# Antibody mutations against a VOC domain-containing protein

Target, a VOC domain-containing protein (possibly one domain of it): MPSPSSSSKSAIIPCLRYRNAAAAIEWLCTAFGFKKQAVYSNADGTIAHAQLVFGNGMIMLGSVAPTEWGKLMKQPDEIEGAETQSAYVVVSDADAVYNKAKEAGAEVILDIKDEDYGGRGFTCRDLEGHLWNFGTYDPWQGDG

Starting antibody Fv, with each chain numbered sequentially: VH: EVQLVESGGGLVKPGGSLKLSCTASGFTFSSYAFSWVRQTPEKRLEWVAFIDKFGSQEYYPDTVKGRFTISRDNAENTLYLQMSSLKSEDTAIYYCARNGSEEGPYWGLGTTLTVSS VL: DIQMTQSPSSLSASLGGRVTITCKASQDPDEFLAWYQHKPGKGPRLLIHYADELEPGIPSRFSGSGSGRDYSFSISNLEPEDVATYYCLQFQMKGSFGAGTKLELK

The two are predicted to dock like this:
């Protein structure tokens, strides 16, 4: 019998907005190692919808716009640099991601270190201030 | 300092073909999406082609779909519009447009196509 | 393709006056609608983005509003430099322009 997660893909897909989504797509791919799966543009060159893949996970993003859905989304600069959610990304080599993120201009918030709960990780902001957490701690690989 | 210079317009008979070029300078060409927009003799603007920053999507209105092809050469900072099966209603001034994001859109001065027997 | 019905096709107004131009979309463009100014011999100039957002450097006497399928554009305190043809553009995915409104001074 196939397992309940036979696709091995996450059912939870975070959705983000960027003021310059075209640039953010390239930056996220360079800095964090996302890969473009789909990018749909509007005729003014803004991004209507994009899908960026990381392993078995995905994020969706688009340009900041006053659409019905977009009006529900505040950007970090509108709320004093804060977020109400952040992503945790499981990686095999946290130091490699850390170094690439810093080279790309990410703002390190919590420096890379070994964690009391296991693994190694760090927290940073991307170029538009969204929070990202990376770590080798894999919640799916808990002690049997 | 941003410049978009269209060229390649001229007089063409119905059924003919013509390729327009738009050479860009003063900005990073590969960072932008582009459009071709035309102004008809009746002074109406018509969007005729779009190509995204990534080269992955091209949009055309039904009036030119199958006859016009937009393309880009990022190495030469040049946008193209290949036109075939030209009709008299394609007579227009054709503008190259850099689509905006943070810096706003920018338009060239246009090149004229006349389709006449 | 989405059709944009723009009204009026032309209008005359006095300096210092106010004009209003409308566009109706055949399908809701979800406020992905822009307003452009076009003068002879120049490329079109973006004035309003996302129905009501004034572009940087554009005087506040220009304004836009609307939602659903119905959008409006207004110019107050008309100046001689406002003589132009004005267009709406919906830009959700494929683009389409309205037929334009030619503004002249009395």

Every structure and binding outcome here comes from prediction, and none has been measured.

## Heavy-chain CDR-H3 and light-chain CDR-L1

Would P to Y at heavy-chain position 105 help or hurt the predicted interaction with the target?

Result: Hurt. P105, in CDR-H3, has no steady contact with the target, yet the mutant cannot be placed with confidence. Proline restricts the backbone, so it may support the loop's shape indirectly. The starting design remains the reference, the best design so far.

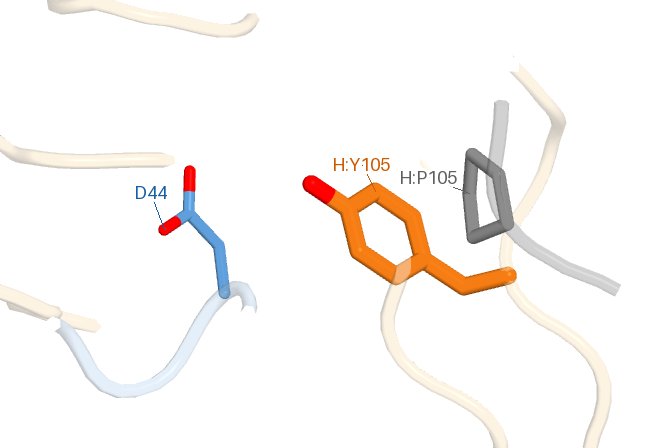
P to Y at heavy-chain position 105, with the old side chain in gray, the new one in orange and target D44 in blue. Here and below, any dashes link polar atoms that lie close in one sampled model; only those that persist from model to model count as bonds in the text.

What is the verdict on F to S at light-chain position 32?

Result: Neutral, as predicted binding goes. F32, in CDR-L1, rests against target N42, A65 and T67, while the small serine makes no lasting contact. The contacts do not explain why this loss costs so little. The reference keeps F32.

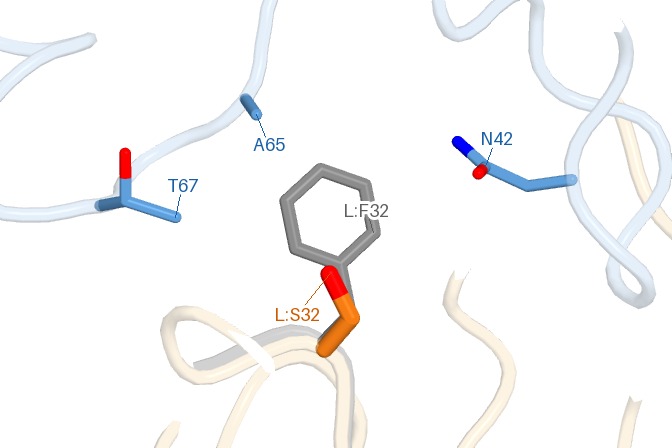
F to S at light-chain position 32, with target N42, A65 and T67.

## CDR-H2 and the light-chain loops

In which direction, if any, does K to Q at heavy-chain position 53 move predicted binding?

Result: Upward. K53, in CDR-H2, only grazes target A22, A23 and E26, and glutamine grazes just A22. Nearby, heavy-chain S56 gains a hydrogen bond to the backbone of target V39, while heavy-chain F50 loses its packing on target N42 and G45. Lysine forms no salt bridge with E26, so a neutral side chain may be easier to accommodate here. This mutant becomes the reference.

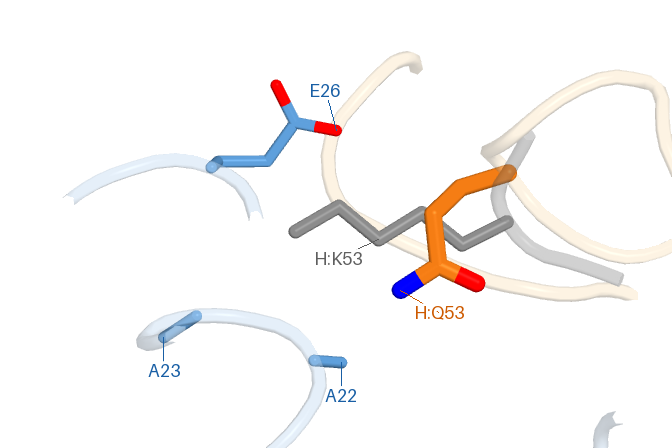
K to Q at heavy-chain position 53, with target A22, A23 and E26.

Would M to S at light-chain position 93 help or hurt in the model?

Result: Hurt, badly. M93, in CDR-L3, lays its side chain against target Y40, and its backbone hydrogen-bonds to target N42 and the backbone of A43. With serine there is no reliable bound arrangement. A long, flexible, nonpolar side chain suits an aromatic neighbor, and serine is probably too short to reach it. M93 stays.

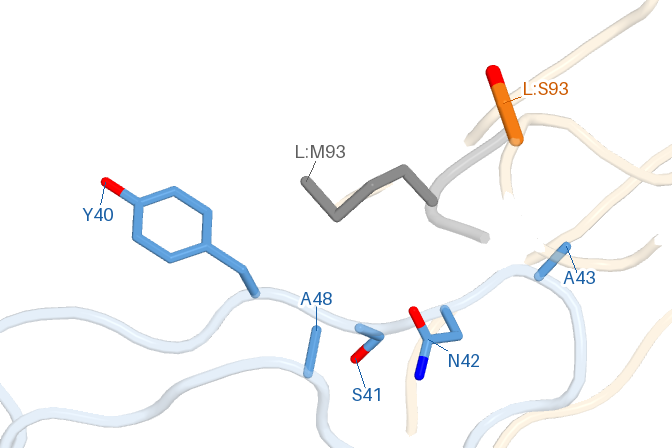
M to S at light-chain position 93, with target Y40, N42 and A43.

How is E to Y at light-chain position 31 judged?

Result: Beneficial for predicted binding. E31, in CDR-L1, merely brushes target P66, whereas tyrosine packs against it. Aromatic rings pair well with proline, which may account for the gain. Light-chain D30 and F32 also gain packing on target T67 and A65, respectively, while light-chain E53 loses it on target P66 and light-chain F91 on target A43. Y31 joins the reference.

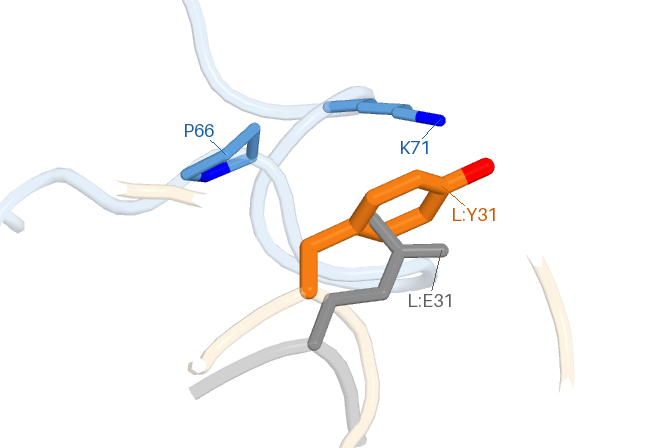
E to Y at light-chain position 31, with target P66 and K71.

Which way, if at all, does predicted binding shift with Q to F at heavy-chain position 57?

Result: Downward. Both glutamine and phenylalanine at this CDR-H2 position lie against target Y40, so the contacts leave the decline unexplained. Possibly the flexible, polar amide suits the edge of the target's strand better than a rigid ring. Q57 is retained.

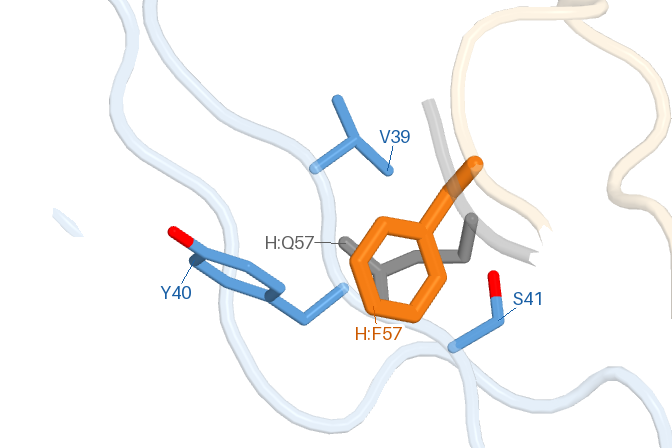
Q to F at heavy-chain position 57, with target V39, Y40 and S41.

## Around target N20, the 42–45 loop and P66

Would A to Y at heavy-chain position 33, together with S to N at heavy-chain position 101, help or hurt?

Result: Hurt, with a large predicted loss. A33, in CDR-H1, lightly touches target G45, and S101, in CDR-H3, hydrogen-bonds to target N20. The double mutant has no dependable placement on the target. Tyrosine may crowd the loop, or asparagine may fit poorly beside N20, but the effects cannot be separated. Neither mutation is kept.

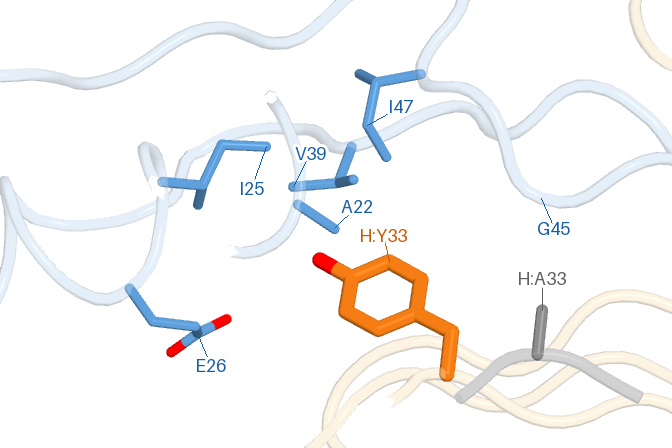
A to Y at heavy-chain position 33, with target residues including A22, G45 and I47.

What is the verdict on Y to R at light-chain position 50?

Result: Strongly detrimental in the prediction. Y50, in CDR-L2, covers target A65 and P66, and the arginine mutant yields no trustworthy complex. This small nonpolar patch probably prefers a flat ring to a flexible, charged side chain. The reference keeps Y50.

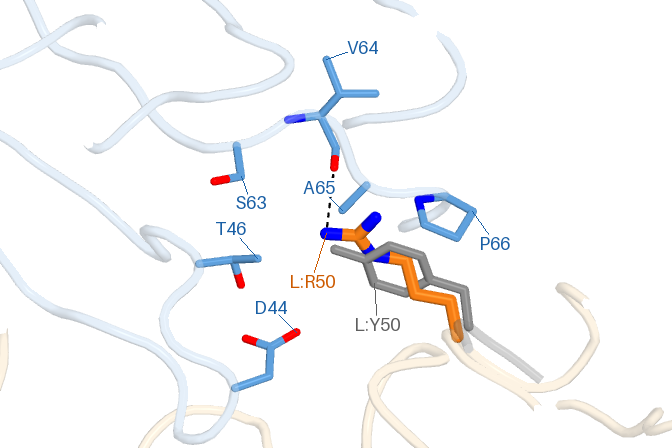
Y to R at light-chain position 50, with target D44, A65 and P66.

For M to T at light-chain position 93, what is the direction of any predicted change in binding?

Result: Steeply downward. Methionine's packing on target Y40 and its backbone bonds to N42 and A43 again give way to an uncertain placement. Threonine has a methyl group that serine lacks, but it is still short, which supports the idea that reach matters. M93 remains.

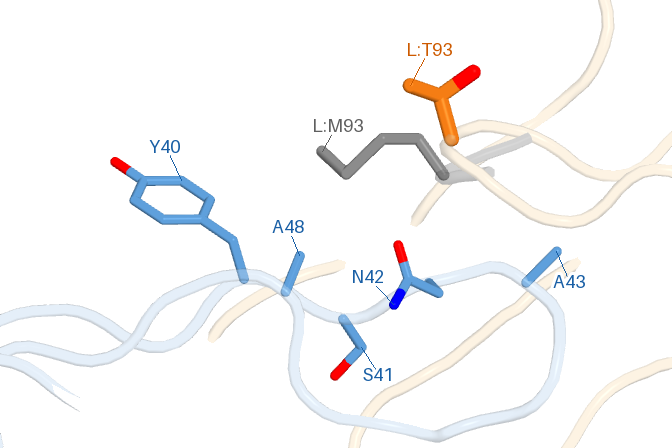
M to T at light-chain position 93, with target Y40, N42 and A43.

Would D to N at heavy-chain position 52, together with S to D at heavy-chain position 101, help or hurt?

Result: Help, according to the prediction. D52, in CDR-H2, only skims target V39 and S41, while asparagine hydrogen-bonds to S41. At position 101, serine's bond to target N20 gives way to a richer network: aspartate packs against target N20 and T46 and hydrogen-bonds to S63 and the backbone of A21 and A22. Those alanines begin a helix, where free backbone NH groups typically welcome a carboxylate.

Heavy-chain Q53 now also packs on target A22 and bonds to the backbone of G45, and heavy-chain Q57 bonds to the backbone of target S41. Lost are heavy-chain F54's packing on target K36, heavy-chain S56's bond to target V39 and light-chain Y31's packing on target P66. The credit belongs to the pair, and both mutations enter the reference.

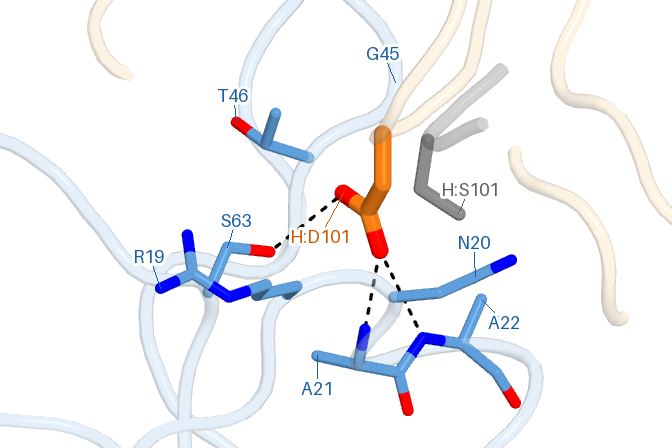
S to D at heavy-chain position 101, with target N20, A21, A22, T46 and S63.

How is E to R at light-chain position 53 judged?

Result: Neutral, with predicted binding about the same. E53, in CDR-L2, hardly reaches target P66. Arginine packs against it, and heavy-chain E102 gains packing on target R19. That a charge reversal matters so little suggests a tolerant position at the rim. The reference is unchanged.

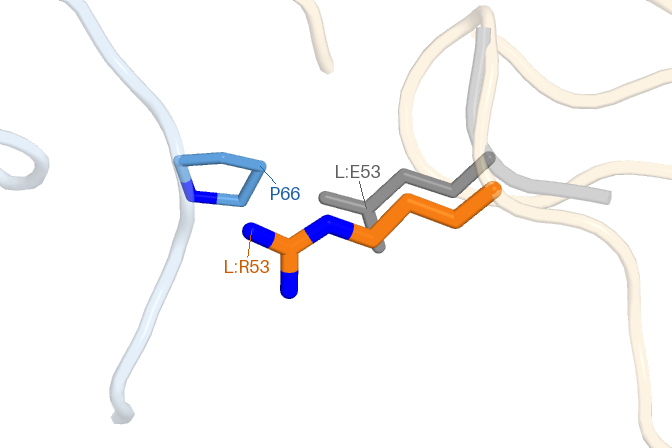
E to R at light-chain position 53, with target P66.

## The target's helix, strand and adjoining loop

In which direction, if any, does F to Y at heavy-chain position 54 move predicted binding?

Result: Sharply downward. F54, in CDR-H2, sits against target A22, I25, E26 and V39, a largely nonpolar patch between helix and strand. Tyrosine hydrogen-bonds to E26 and packs on E26, K36 and V39, but leaves A22 and I25. Heavy-chain N52 loses its bond to target S41, and heavy-chain Q53 its contacts with target A22 and G45. The hydroxyl appears to draw the ring out of place and disturb its neighbors, so a new hydrogen bond can cost more than it brings. F54 stays.

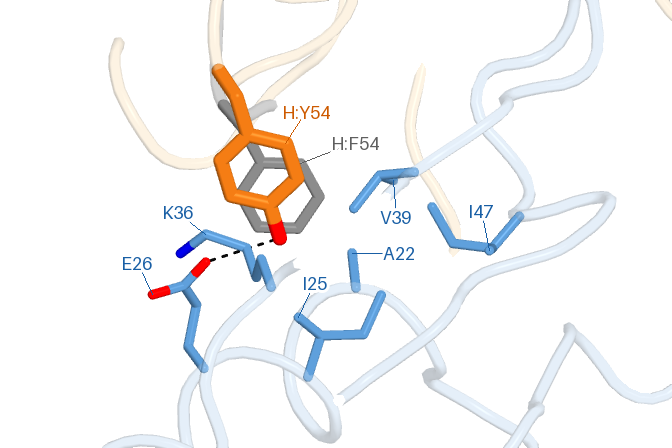
F to Y at heavy-chain position 54, with target A22, I25, E26, K36 and V39.

Would P to Y at heavy-chain position 105, together with M to G at light-chain position 93, help or hurt?

Result: Hurt, and the predicted drop is large. Y105 grazes target D44, where proline has no steady contact. G93 keeps the backbone bonds to target N42 and A43 but has no side chain to meet Y40. Heavy-chain N99 gains a bond to the backbone of target A43, and heavy-chain E102 loses its packing on target N20. Each position has already suffered from mutation alone, so both may contribute. Neither mutation is carried forward.

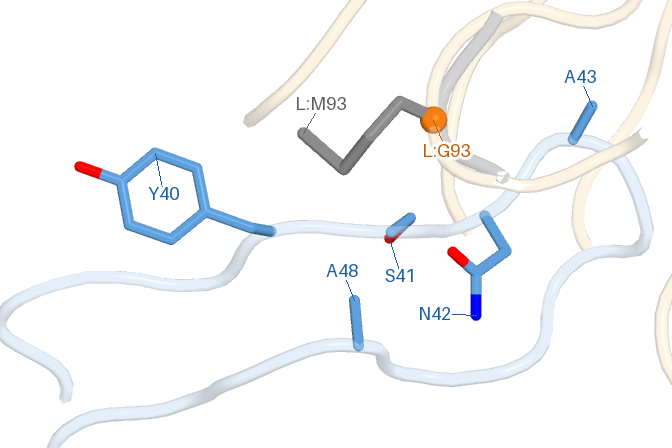
M to G at light-chain position 93, with target Y40, N42 and A43.

What is the verdict on P to Y at heavy-chain position 105 combined with Q to N at light-chain position 92?

Result: Detrimental to predicted binding. Tyrosine adds only a slight touch on target A43. In CDR-L3, Q92 and N92 alike just brush target N42, while light-chain F32 loses its packing on that residue. The pairing leaves asparagine's own effect unclear, and the reference stands.

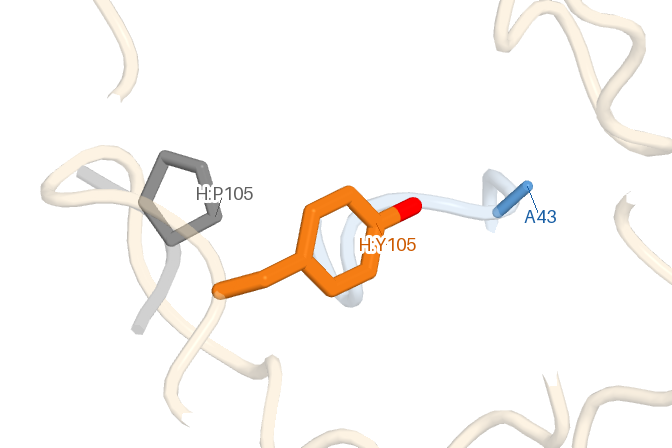
P to Y at heavy-chain position 105, with target A43.

Which way, if at all, does predicted binding shift with Q to H at heavy-chain position 53 plus F to Y at light-chain position 91?

Result: Far downward. Histidine packs on target A22 and G45 but lacks glutamine's bond to the G45 backbone. In CDR-L3, Y91 matches phenylalanine, bonding backbone to backbone with target A43 and packing on D44. Elsewhere, heavy-chain D101 loses its bond to the backbone of target A22, and light-chain framework residue H49 its bond to target D44. The thinner polar network may explain the loss, though neither mutation can be singled out. Both are dropped.

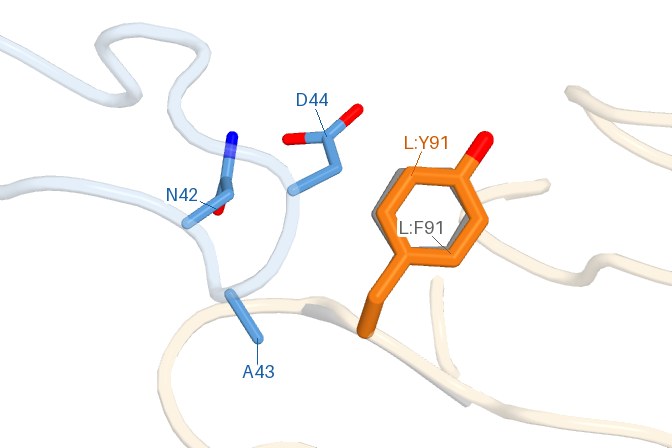
F to Y at light-chain position 91, with target N42, A43 and D44.

Would P to Y at heavy-chain position 105, alone on the current reference, help or hurt?

Result: Hurt, the model indicates. Tyrosine makes only glancing contact with target D44, where proline has no steady contact, and heavy-chain E102 loses its packing on target N20. This again fits a shaping role for proline, which stays. The decline is milder than with light-chain G93 added, suggesting that glycine carries its own cost, and similar to that with light-chain N92 added.

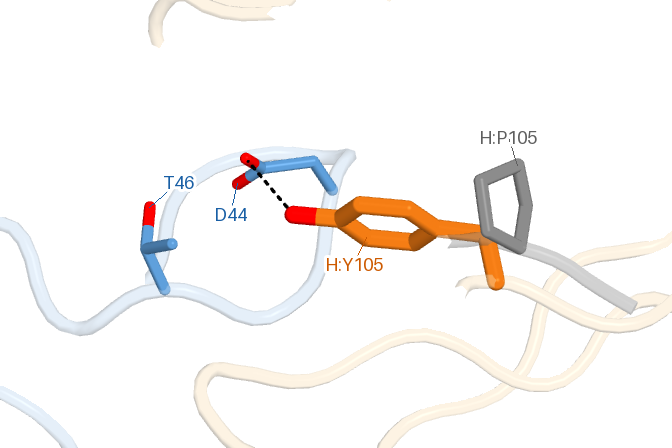
P to Y at heavy-chain position 105, with target D44 and T46.

## What the target asks of a binder

The best design carries D to N at position 52, K to Q at position 53 and S to D at position 101 in the heavy chain, and E to Y at position 31 in the light chain. It is predicted to bind far better than the start, with moderate confidence in the interface.

Final sequence: VH: EVQLVESGGGLVKPGGSLKLSCTASGFTFSSYAFSWVRQTPEKRLEWVAFINQFGSQEYYPDTVKGRFTISRDNAENTLYLQMSSLKSEDTAIYYCARNGDEEGPYWGLGTTLTVSS VL: DIQMTQSPSSLSASLGGRVTITCKASQDPDYFLAWYQHKPGKGPRLLIHYADELEPGIPSRFSGSGSGRDYSFSISNLEPEDVATYYCLQFQMKGSFGAGTKLELK

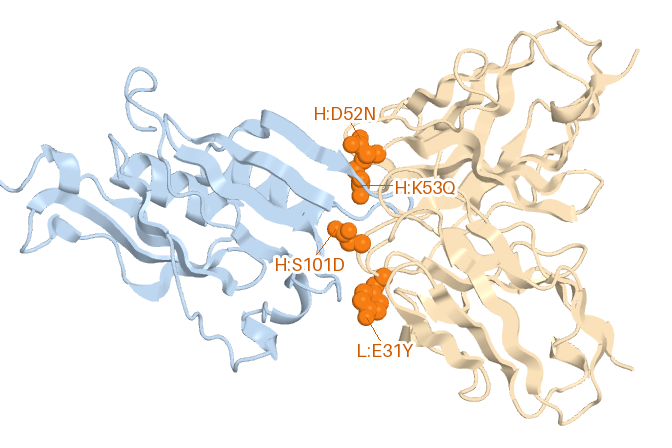
The final complex, with the target in pale blue, the binder in pale orange and side chains that differ from the start as orange spheres.

The predictions favor a binder that surrounds the target's Y40–G45 stretch. Heavy-chain F50 packs along it, heavy-chain N52, Q53, Q57 and Y59 supply polar partners, and light-chain H49 bonds to target D44. The backbones of heavy-chain G100 and light-chain F91 and M93 add further hydrogen bonds. At the start of the target's helix, the models favor aspartate at heavy-chain position 101, whose benefit is seen only together with heavy-chain N52.

They also favor well-matched nonpolar contacts: phenylalanine at heavy-chain position 54 for target A22, I25 and V39, methionine at light-chain position 93 for target Y40, and tyrosine at light-chain position 50 for target A65 and P66. Tyrosine is preferred to glutamate at light-chain position 31, although its packing does not persist. Light-chain positions 32 and 53 tolerate the mutations tried.

The predictions argue against short side chains at light-chain position 93, arginine at light-chain position 50, an added hydroxyl at heavy-chain position 54, phenylalanine at heavy-chain position 57 and tyrosine in place of heavy-chain P105.